# An antibody against a tryptophan-bearing face of a PIN domain protein

A tryptophan projects from one helix of this PIN domain-containing protein from Bacteroidota, on a surface it shares with phenylalanines, glutamates and a short loop. That surface was the site for a designed antibody Fv. All structures and outcomes here were computed, not measured, so every statement about binding is a prediction.

Target: MLYQVIIVVDTNIIFSGVLNPNGRISDLLLNSFQSFDFYAPTFILEELKKHRGKLLQISKLEEHELDFIQGVIIKKVKLIDIENISSKIWEKSLNLVHDVDEFDAPFIALSLQLKSPLWTGDKKLIRGLNKKGFNLVLDTKTISKMR

Starting antibody: VH: EVQLQQSGPELVQPGASVKISCKTSGYLLYYFKMHWVKQSHGKSLEWIGGIYALYDEISYKQSFKDKATLTVDKSSSTAYMELNSLTSEDSAVYYCATLRLFYWGQGTLVTVSA VL: DILLTQSPAILSVSPGERVSFSCRASQSVSNRLHWFQQRINGSPRLLIEYASSLASGIPSRFSGSGSGTDFTLTINSVESEDIADYYCQQTYTTPWTFGSGTKLEIK

A model of the two together, with the target as the first chain:
Amino acid sequence: MLYQVIIVVDTNIIFSGVLNPNGRISDLLLNSFQSFDFYAPTFILEELKKHRGKLLQISKLEEHELDFIQGVIIKKVKLIDIENISSKIWEKSLNLVHDVDEFDAPFIALSLQLKSPLWTGDKKLIRGLNKKGFNLVLDTKTISKMR
Amino acid sequence: EVQLQQSGPELVQPGASVKISCKTSGYLLYYFKMHWVKQSHGKSLEWIGGIYALYDEISYKQSFKDKATLTVDKSSSTAYMELNSLTSEDSAVYYCATLRLFYWGQGTLVTVSA
Amino acid sequence: DILLTQSPAILSVSPGERVSFSCRASQSVSNRLHWFQQRINGSPRLLIEYASSLASGIPSRFSGSGSGTDFTLTINSVESEDIADYYCQQTYTTPWTFGSGTKLEIK
């Protein structure tokens, strides 16, 4: 390949990969190096840390197994500090998600900064943004077809 | 339409404490550092410190470490700054600001009377 | 602490004139230099971030330039609404510091 497609991933995509190591999302995260270059905000590391107990409970993994799977998945993702994203991009992101889900603003801001799609499982977000003419939000089915 | 709404003006005696509130949206308090800035009458702006709730990080300018205490109440989406042991030199307008000082509160006047 | 020296303290210009504000840092701050406007009785307003990037909602008559230690804010055609104090601020290292400000007056 001459280049990879940049894909921004949200926190729940990362969680799904960790929780279901043999699932579709984990396969896409781990085995798509020829197709995709995955990016996420650096704060997803703190989200993983804060939700460690829940992740252990749901996955039923031992701690060292969870640490291993998280480590492998995170190595596939390039982390970007969102503090450096301009006020113009932040305002555009907030305007897009204000009436959909304001907590999605960081992921949309990174997607706008990189001029690249956000991969999310949030169907409400996808439909809400598509109605506004913002089509750089893709579900797992579409990501699979693009690989 | 982001607004940082600060508590109203305070008139206090020397030696007292005051706690200034700054209410905003929960996503701003979670994802971005909340900063506090002092402006004495006719003078420049002075950074006091900042609190980053996502990472549990608080930073202070050294001269404010024993003067100011920064906290966040995530349930009410409100940041606080408490100033202790007030003197006339603490009389100023105090601002909260976030998103690298792009969004500012309206300011809170603190007057320390003799 | 990084000292930011603004000059002059007061600029007095006629409407439509080009005006430039100077900010000098006591050591390099790379491009981590930002400009603010403060009108009478108002909160500070971010004009320029990262030396030259126009903040959201700021008119294009404002521009910024410089890097390292010497920075300039420019208004290419001053309007009456530009009457304010102007501050530079650095975020290269903590503590963040502001310049002493330049007052813009309209003749």
């Amino acid at each position: 390949m001459l280049y990879q497609v940049i894909i921004v991933v949200d926190t729940n995509i990362i969680f799904s990969g960790v929780l279901n190591p043999n699932g579709r999302i984990s396969d896409l995260l781990l085995n798509s190096f020829q197709s995709f270059d995955f990016y996420a905000p650096t704060f997803i590391l703190e989200e993983l840390k804060k939700h460690r107990g829940k992740l252990l409970q749901i996955s039923k993994l031992e701690e060292h197994e969870l640490d291993f799977i998280q480590g492998v998945i995170i190595k596939k993702v390039k982390l970007i500090d969102i503090e450096n994203i301009s006020s113009k991009i932040w305002e555009k992101s907030l305007n897009l998600v204000h009436d959909v889900d304001e907590f999605d603003a960081p992921f949309i801001a990174l997607s706008l900064q990189l001029k690249s799609p956000l991969w999310t499982g949030d169907k409400k977000l996808i439909r809400g943004l598509n109605k506004k003419g913002f089509n750089l939000v893709l579900d797992t089915k579409t990501i699979s077809k693009m690989r | 339409e982001v607004q940082l709404q600060q508590s109203g003006p305070e008139l206090v005696q020397p030696g007292a404490s005051v706690k200034i509130s700054c209410k905003t949206s929960g996503y701003l308090l979670y994802y971005f550092k909340m900063h506090w800035v002092k402006q004495s009458h006719g003078k420049s702006l002075e950074w006091i410190g900042g609190i980053y709730a996502l990472y549990d990080e608080i930073s202070y300018k050294q001269s404010f470490k024993d003067k100011a205490t920064l906290t966040v109440d995530k349930s009410s989406s409100t940041a606080y700054m408490e100033l202790n042991s007030l003197t006339s030199e603490d009389s100023a307008v105090y601002y909260c600001a976030t998103l690298r000082l792009f969004y500012w509160g309206q300011g809170t006047l603190v007057t320390v009377s003799a | 602490d990084i000292l930011l020296t603004q000059s002059p303290a007061i600029l007095s210009v006629s409407p439509g004139e080009r005006v430039s504000f100077s900010c000098r840092a006591s050591q390099s701050v790379s491009n981590r230099l930002h400009w603010f406007q403060q009108r009478i009785n108002g909160s500070p307003r971010l004009l320029i971030e990262y030396a030259s990037s126009l903040a959201s909602g700021i008119p294009s008559r404002f521009s910024g330039s410089g890097s390292g230690t010497d920075f300039t804010l420019t208004i290419n055609s001053v309007e009456s609404e530009d009457i304010a104090d102007y501050y530079c601020q650095q975020t290269y290292t903590t503590p963040w510091t502001f310049g002493s400000g330049t007052k813009l007056e309209i003749k």

Numbering is sequential along each chain. Antibody residues are marked heavy or light, and all others belong to the target. Each step was compared with the parent sequence, the best design up to that point.

## CDR-H1 and the edge of CDR-H3

Step 1 made the swaps heavy Y27F+Y31N, both in CDR-H1. Heavy Y27 had lain against target L94, E102 and F103, while heavy Y31 had rested on F43, F103 and P106 and hydrogen-bonded to the F103 backbone. The variant scored below the parent sequence. The phenylalanine only grazed L94, and the asparagine kept just P106. Losing a ring from this hydrophobic patch was a likely cost, though the swaps were not tested separately.

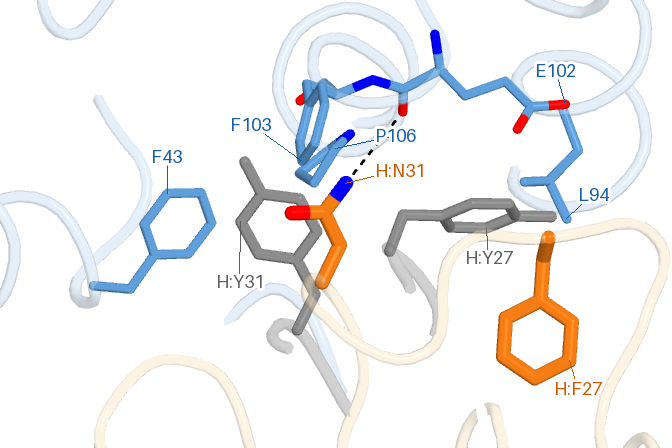
Heavy Y27F+Y31N beside target F43, L94, E102, F103 and P106, with old side chains gray, new ones orange and target residues blue. Dashes in these pictures mark polar contacts in a single prediction; a bond that most other predictions lack is treated as absent in the text.

Step 2 combined heavy F102I with light R32E. Heavy F102, in CDR-H3, had covered target S87 and E91; light R32, in CDR-L1, had no stable partner. The result was a poorer predicted binder. The isoleucine reached S87 alone, the glutamate found no partner, and hydrogen bonds from heavy Y103 and light S56 disappeared. A side chain branched near the backbone may have bridged S87 and E91 less well.

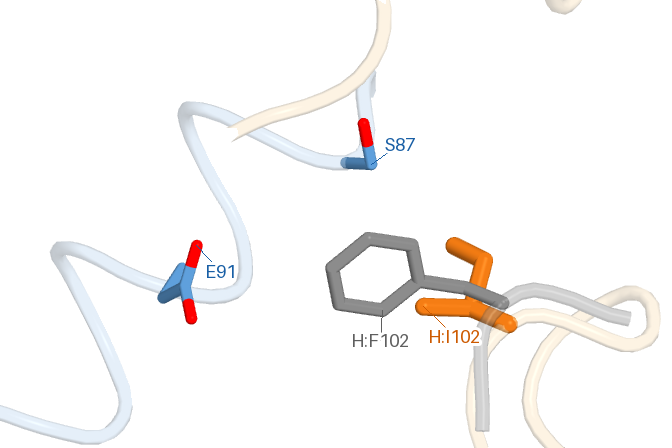
Heavy F102I with target S87 and E91.

Step 3 paired heavy Y27V with light L54S. The tyrosine had spanned target L94, E102 and F103, and the CDR-L2 leucine had brushed K88. Together the swaps were predicted to be beneficial, and both entered the parent sequence. The valine kept L94, neighboring heavy L28 took over E102 and F103, and the serine still only brushed K88. A smaller residue may have let CDR-H1 settle differently, but the light-chain swap could also have contributed.

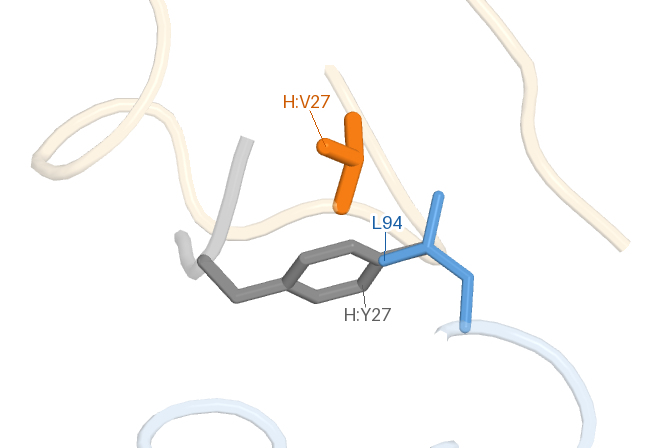
Heavy Y27V near target L94, with the old binder laid onto the new pose.

## CDR-H2 and the tryptophan helix

Step 4 introduced heavy Y52S alone, at a CDR-H2 position with no lasting hold on the target. It scored above the parent sequence and was carried forward. The serine made no lasting contact either, so the contacts did not explain the gain.

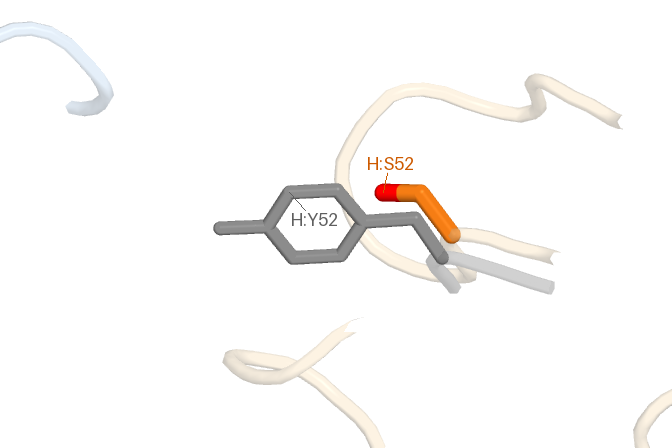
Heavy Y52S, with no target residue close enough to be drawn.

Step 5 joined heavy L99P to light A55L. Heavy L99, in CDR-H3, had leaned on target W90, while light A55, in CDR-L2, had lightly touched S87 and K88. This pair was predicted to be deleterious. The proline nearly lost W90. The new leucine pressed against S87 and K88, but adjacent light S56 lost its K88 contact and its backbone hydrogen bond to S87. Either a constrained CDR-H3 or a crowded CDR-L2 could have been responsible.

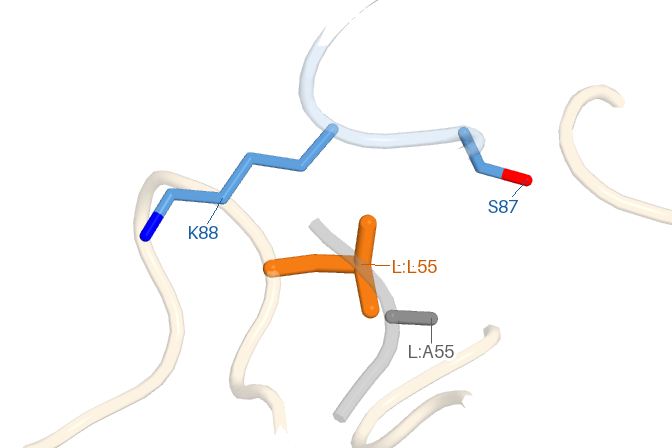
Light A55L with target S87 and K88.

## The acidic rim and the phenylalanine patch

Step 6 tried heavy L28R with light S56R. The leucine had contacted target E102 and F103; the serine had touched K88 and hydrogen-bonded to E91 and, through its backbone, to S87. The variant was a poorer predicted binder. Yet both arginines formed salt bridges, heavy R28 with E102 and light R56 with E91. Exposed ion pairs often barely repay the cost of shedding water, and these may not have offset the serine's lost bond to S87.

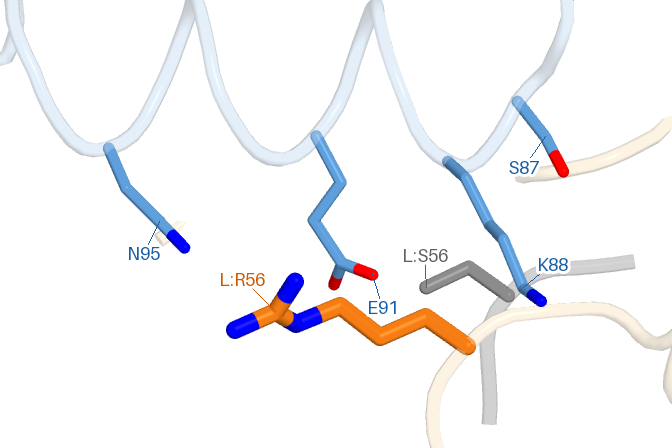
Light S56R among target S87, K88, E91 and N95.

Step 7 made heavy L28W+Y31V. Heavy L28 had sat against target E102 and F103, and heavy Y31 against F43, F103 and P106. The design scored far below the parent sequence. The tryptophan merely skimmed F103. The valine retained F43 and P106 but lost F103, including the backbone hydrogen bond, and heavy Y30 and L54 released K50. As in step 1, the loss of heavy Y31 was a plausible cause, here perhaps compounded by a bulky neighbor.

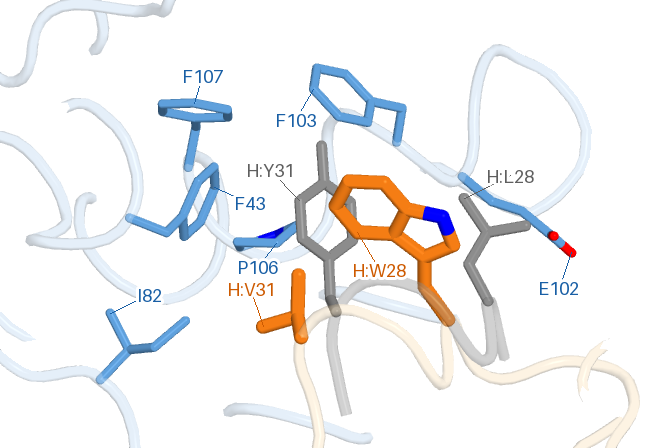
Heavy L28W+Y31V with target F43, I82, E102, F103, P106 and F107.

## Around the target serine and the flanking helix

Step 8 coupled heavy Y103M with light S56D. Heavy Y103, in CDR-H3, had rested on target L94, and light S56 had bonded to S87 and E91. The pair was predicted to be strongly deleterious. The methionine hardly reached L94, while the aspartate kept K88 but lost the hydrogen bonds and sat close to E91. Repulsion between the carboxylates probably added to the loss of packing.

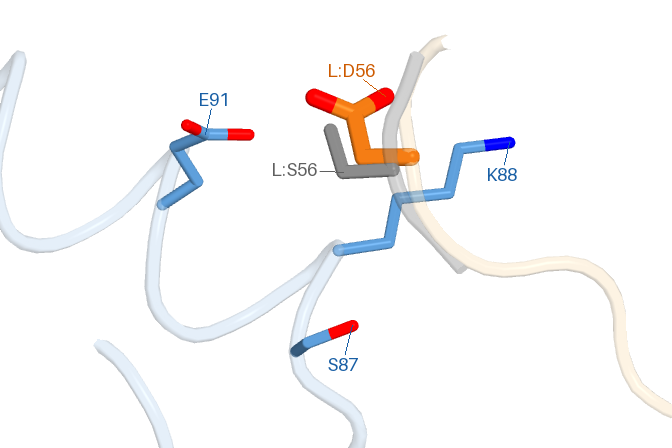
Light S56D beside target S87, K88 and E91.

Step 9 brought together heavy A53Y and light E49S. The CDR-H2 alanine had just touched target K50. Light E49, a framework residue, had nestled against S87 and hydrogen-bonded to its side chain and backbone. The outcome was a much poorer predicted binder. Neither new residue held the target, and light S56 also lost its grip on S87 and K88. Serine was probably too short to replace the glutamate, although the added tyrosine may have done harm too.

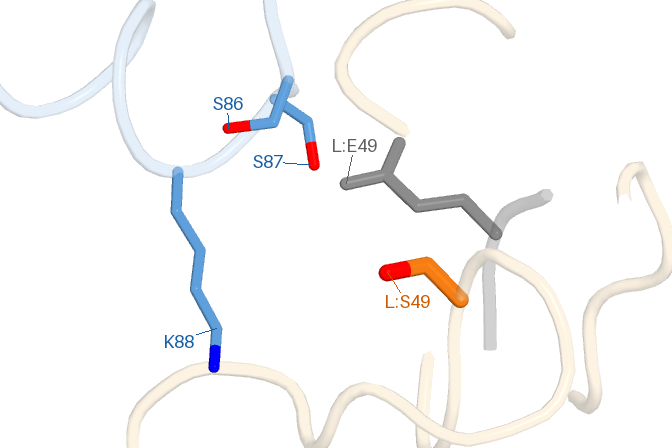
Light E49S with target S86, S87 and K88.

Step 10 tested heavy Y55K+F102A. Heavy Y55, in CDR-H2, had lain across target F43 and E46, and heavy F102 across S87 and E91. The variant scored below the parent sequence. The lysine touched E46 without forming a salt bridge and gave up F43; the alanine scarcely met S87. Removing rings from both sides of the interface likely left too little packing.

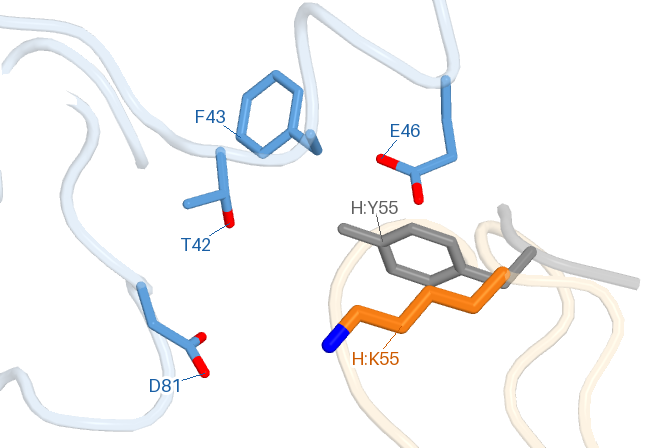
Heavy Y55K near target T42, F43, E46 and D81.

## CDR-H3 over the tryptophan helix

Step 11 was heavy L99T, replacing the leucine on target W90. It was predicted to be neutral, and the parent sequence stayed unchanged. Threonine still packed on the indole, while a hydrogen bond to E91 passed from light S56 to heavy Y103. A smaller, partly polar side chain apparently sufficed here.

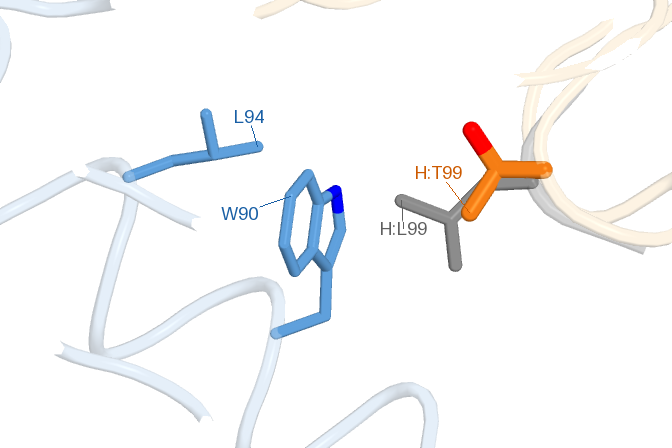
Heavy L99T with target W90 and L94.

Step 12 was heavy F102L, replacing the ring over target S87 and E91. It scored level with the parent sequence and was not kept. Leucine preserved both contacts, which isoleucine and alanine had not, though light S56 lost its bond to S87. Reach therefore seemed to matter more than aromatic character.

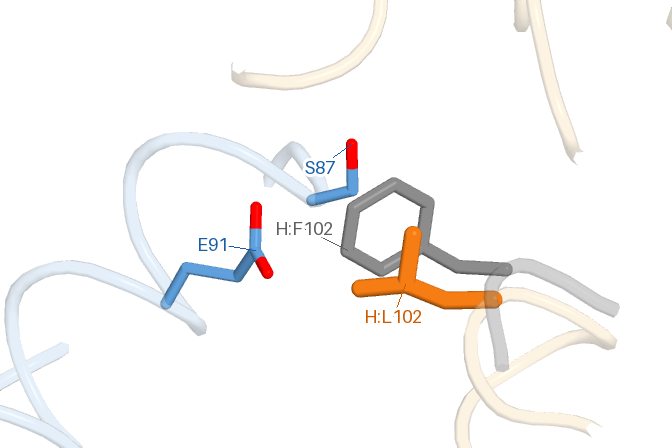
Heavy F102L against target S87 and E91.

## The light-chain edge and the target lysine

Step 13 made light E49I+A55P. The glutamate had hydrogen-bonded to target S87, and the alanine had skirted S87 and K88. This variant was a far poorer predicted binder. No reliable pose emerged, so its contacts could not be read. Isoleucine cannot supply the glutamate's hydrogen bonds, and proline may have distorted CDR-L2, but both explanations remained conjecture.

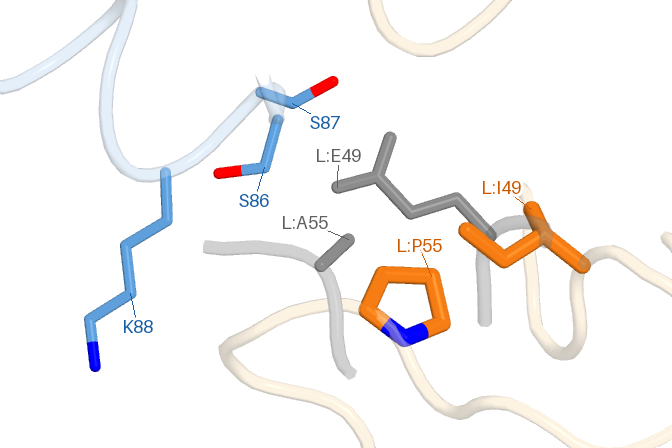
Light E49I+A55P in an uncertain pose near target S86, S87 and K88.

Step 14 made heavy L28V+L54N. Heavy L28 had contacted target E102 and F103, while heavy L54, in CDR-H2, had touched F43 and bonded to K50 through its backbone. The design scored above the parent sequence, and both swaps were kept. The asparagine hydrogen-bonded to K50, and the valine only grazed W90. Heavy V27 picked up F103, and heavy F32 gained I82 and E83. A polar partner for the lysine and a less crowded CDR-H1 may both have helped.

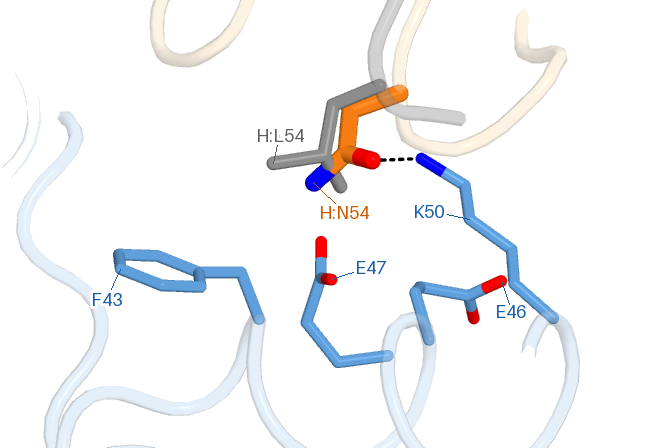
Heavy L54N with target F43, E46, E47 and K50.

## The whole interface

The best design carried heavy Y27V+L28V+Y52S+L54N and light L54S. It was a far better predicted binder than the starting antibody, with a confidently modeled interface.

Final antibody: VH: EVQLQQSGPELVQPGASVKISCKTSGVVLYYFKMHWVKQSHGKSLEWIGGISANYDEISYKQSFKDKATLTVDKSSSTAYMELNSLTSEDSAVYYCATLRLFYWGQGTLVTVSA VL: DILLTQSPAILSVSPGERVSFSCRASQSVSNRLHWFQQRINGSPRLLIEYASSSASGIPSRFSGSGSGTDFTLTINSVESEDIADYYCQQTYTTPWTFGSGTKLEIK

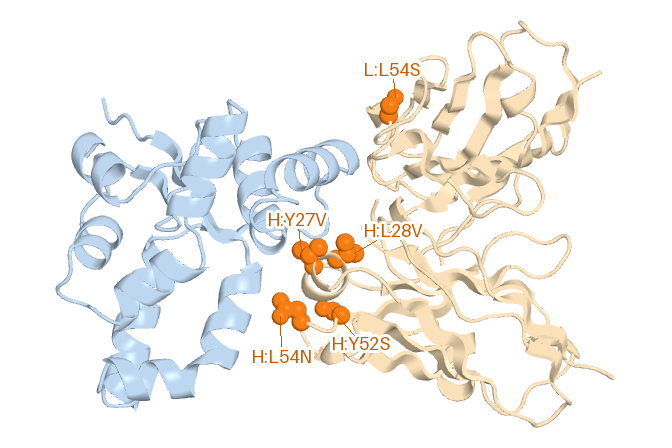
The final complex, with the target pale blue, the antibody pale orange and side chains that differ from the start as orange spheres.

The predictions favored hydrophobic cover for the middle of this site. Target W90 was enclosed by heavy F32, L99 and Y103, with threonine tolerated at heavy 99. The patch of F43, F103 and P106 suited the ring and hydrogen bond of heavy Y31, with heavy Y55 also on F43. Heavy 102 appeared to need the reach of phenylalanine or leucine to span S87 and E91.

At the edges, the predictions favored well-placed hydrogen bonds: light E49 and S56 to target S87, heavy Y30 and N54 to K50, and heavy R100 to the backbone of E83 and I85. The best design also had compact residues at heavy 27, 28 and 52.

Since most losses came from paired swaps, the warnings are tentative. The predictions argued against replacing heavy Y31 or light E49, adding bulk at heavy 28, putting either charge at light 56, and introducing proline at heavy 99 or light 55.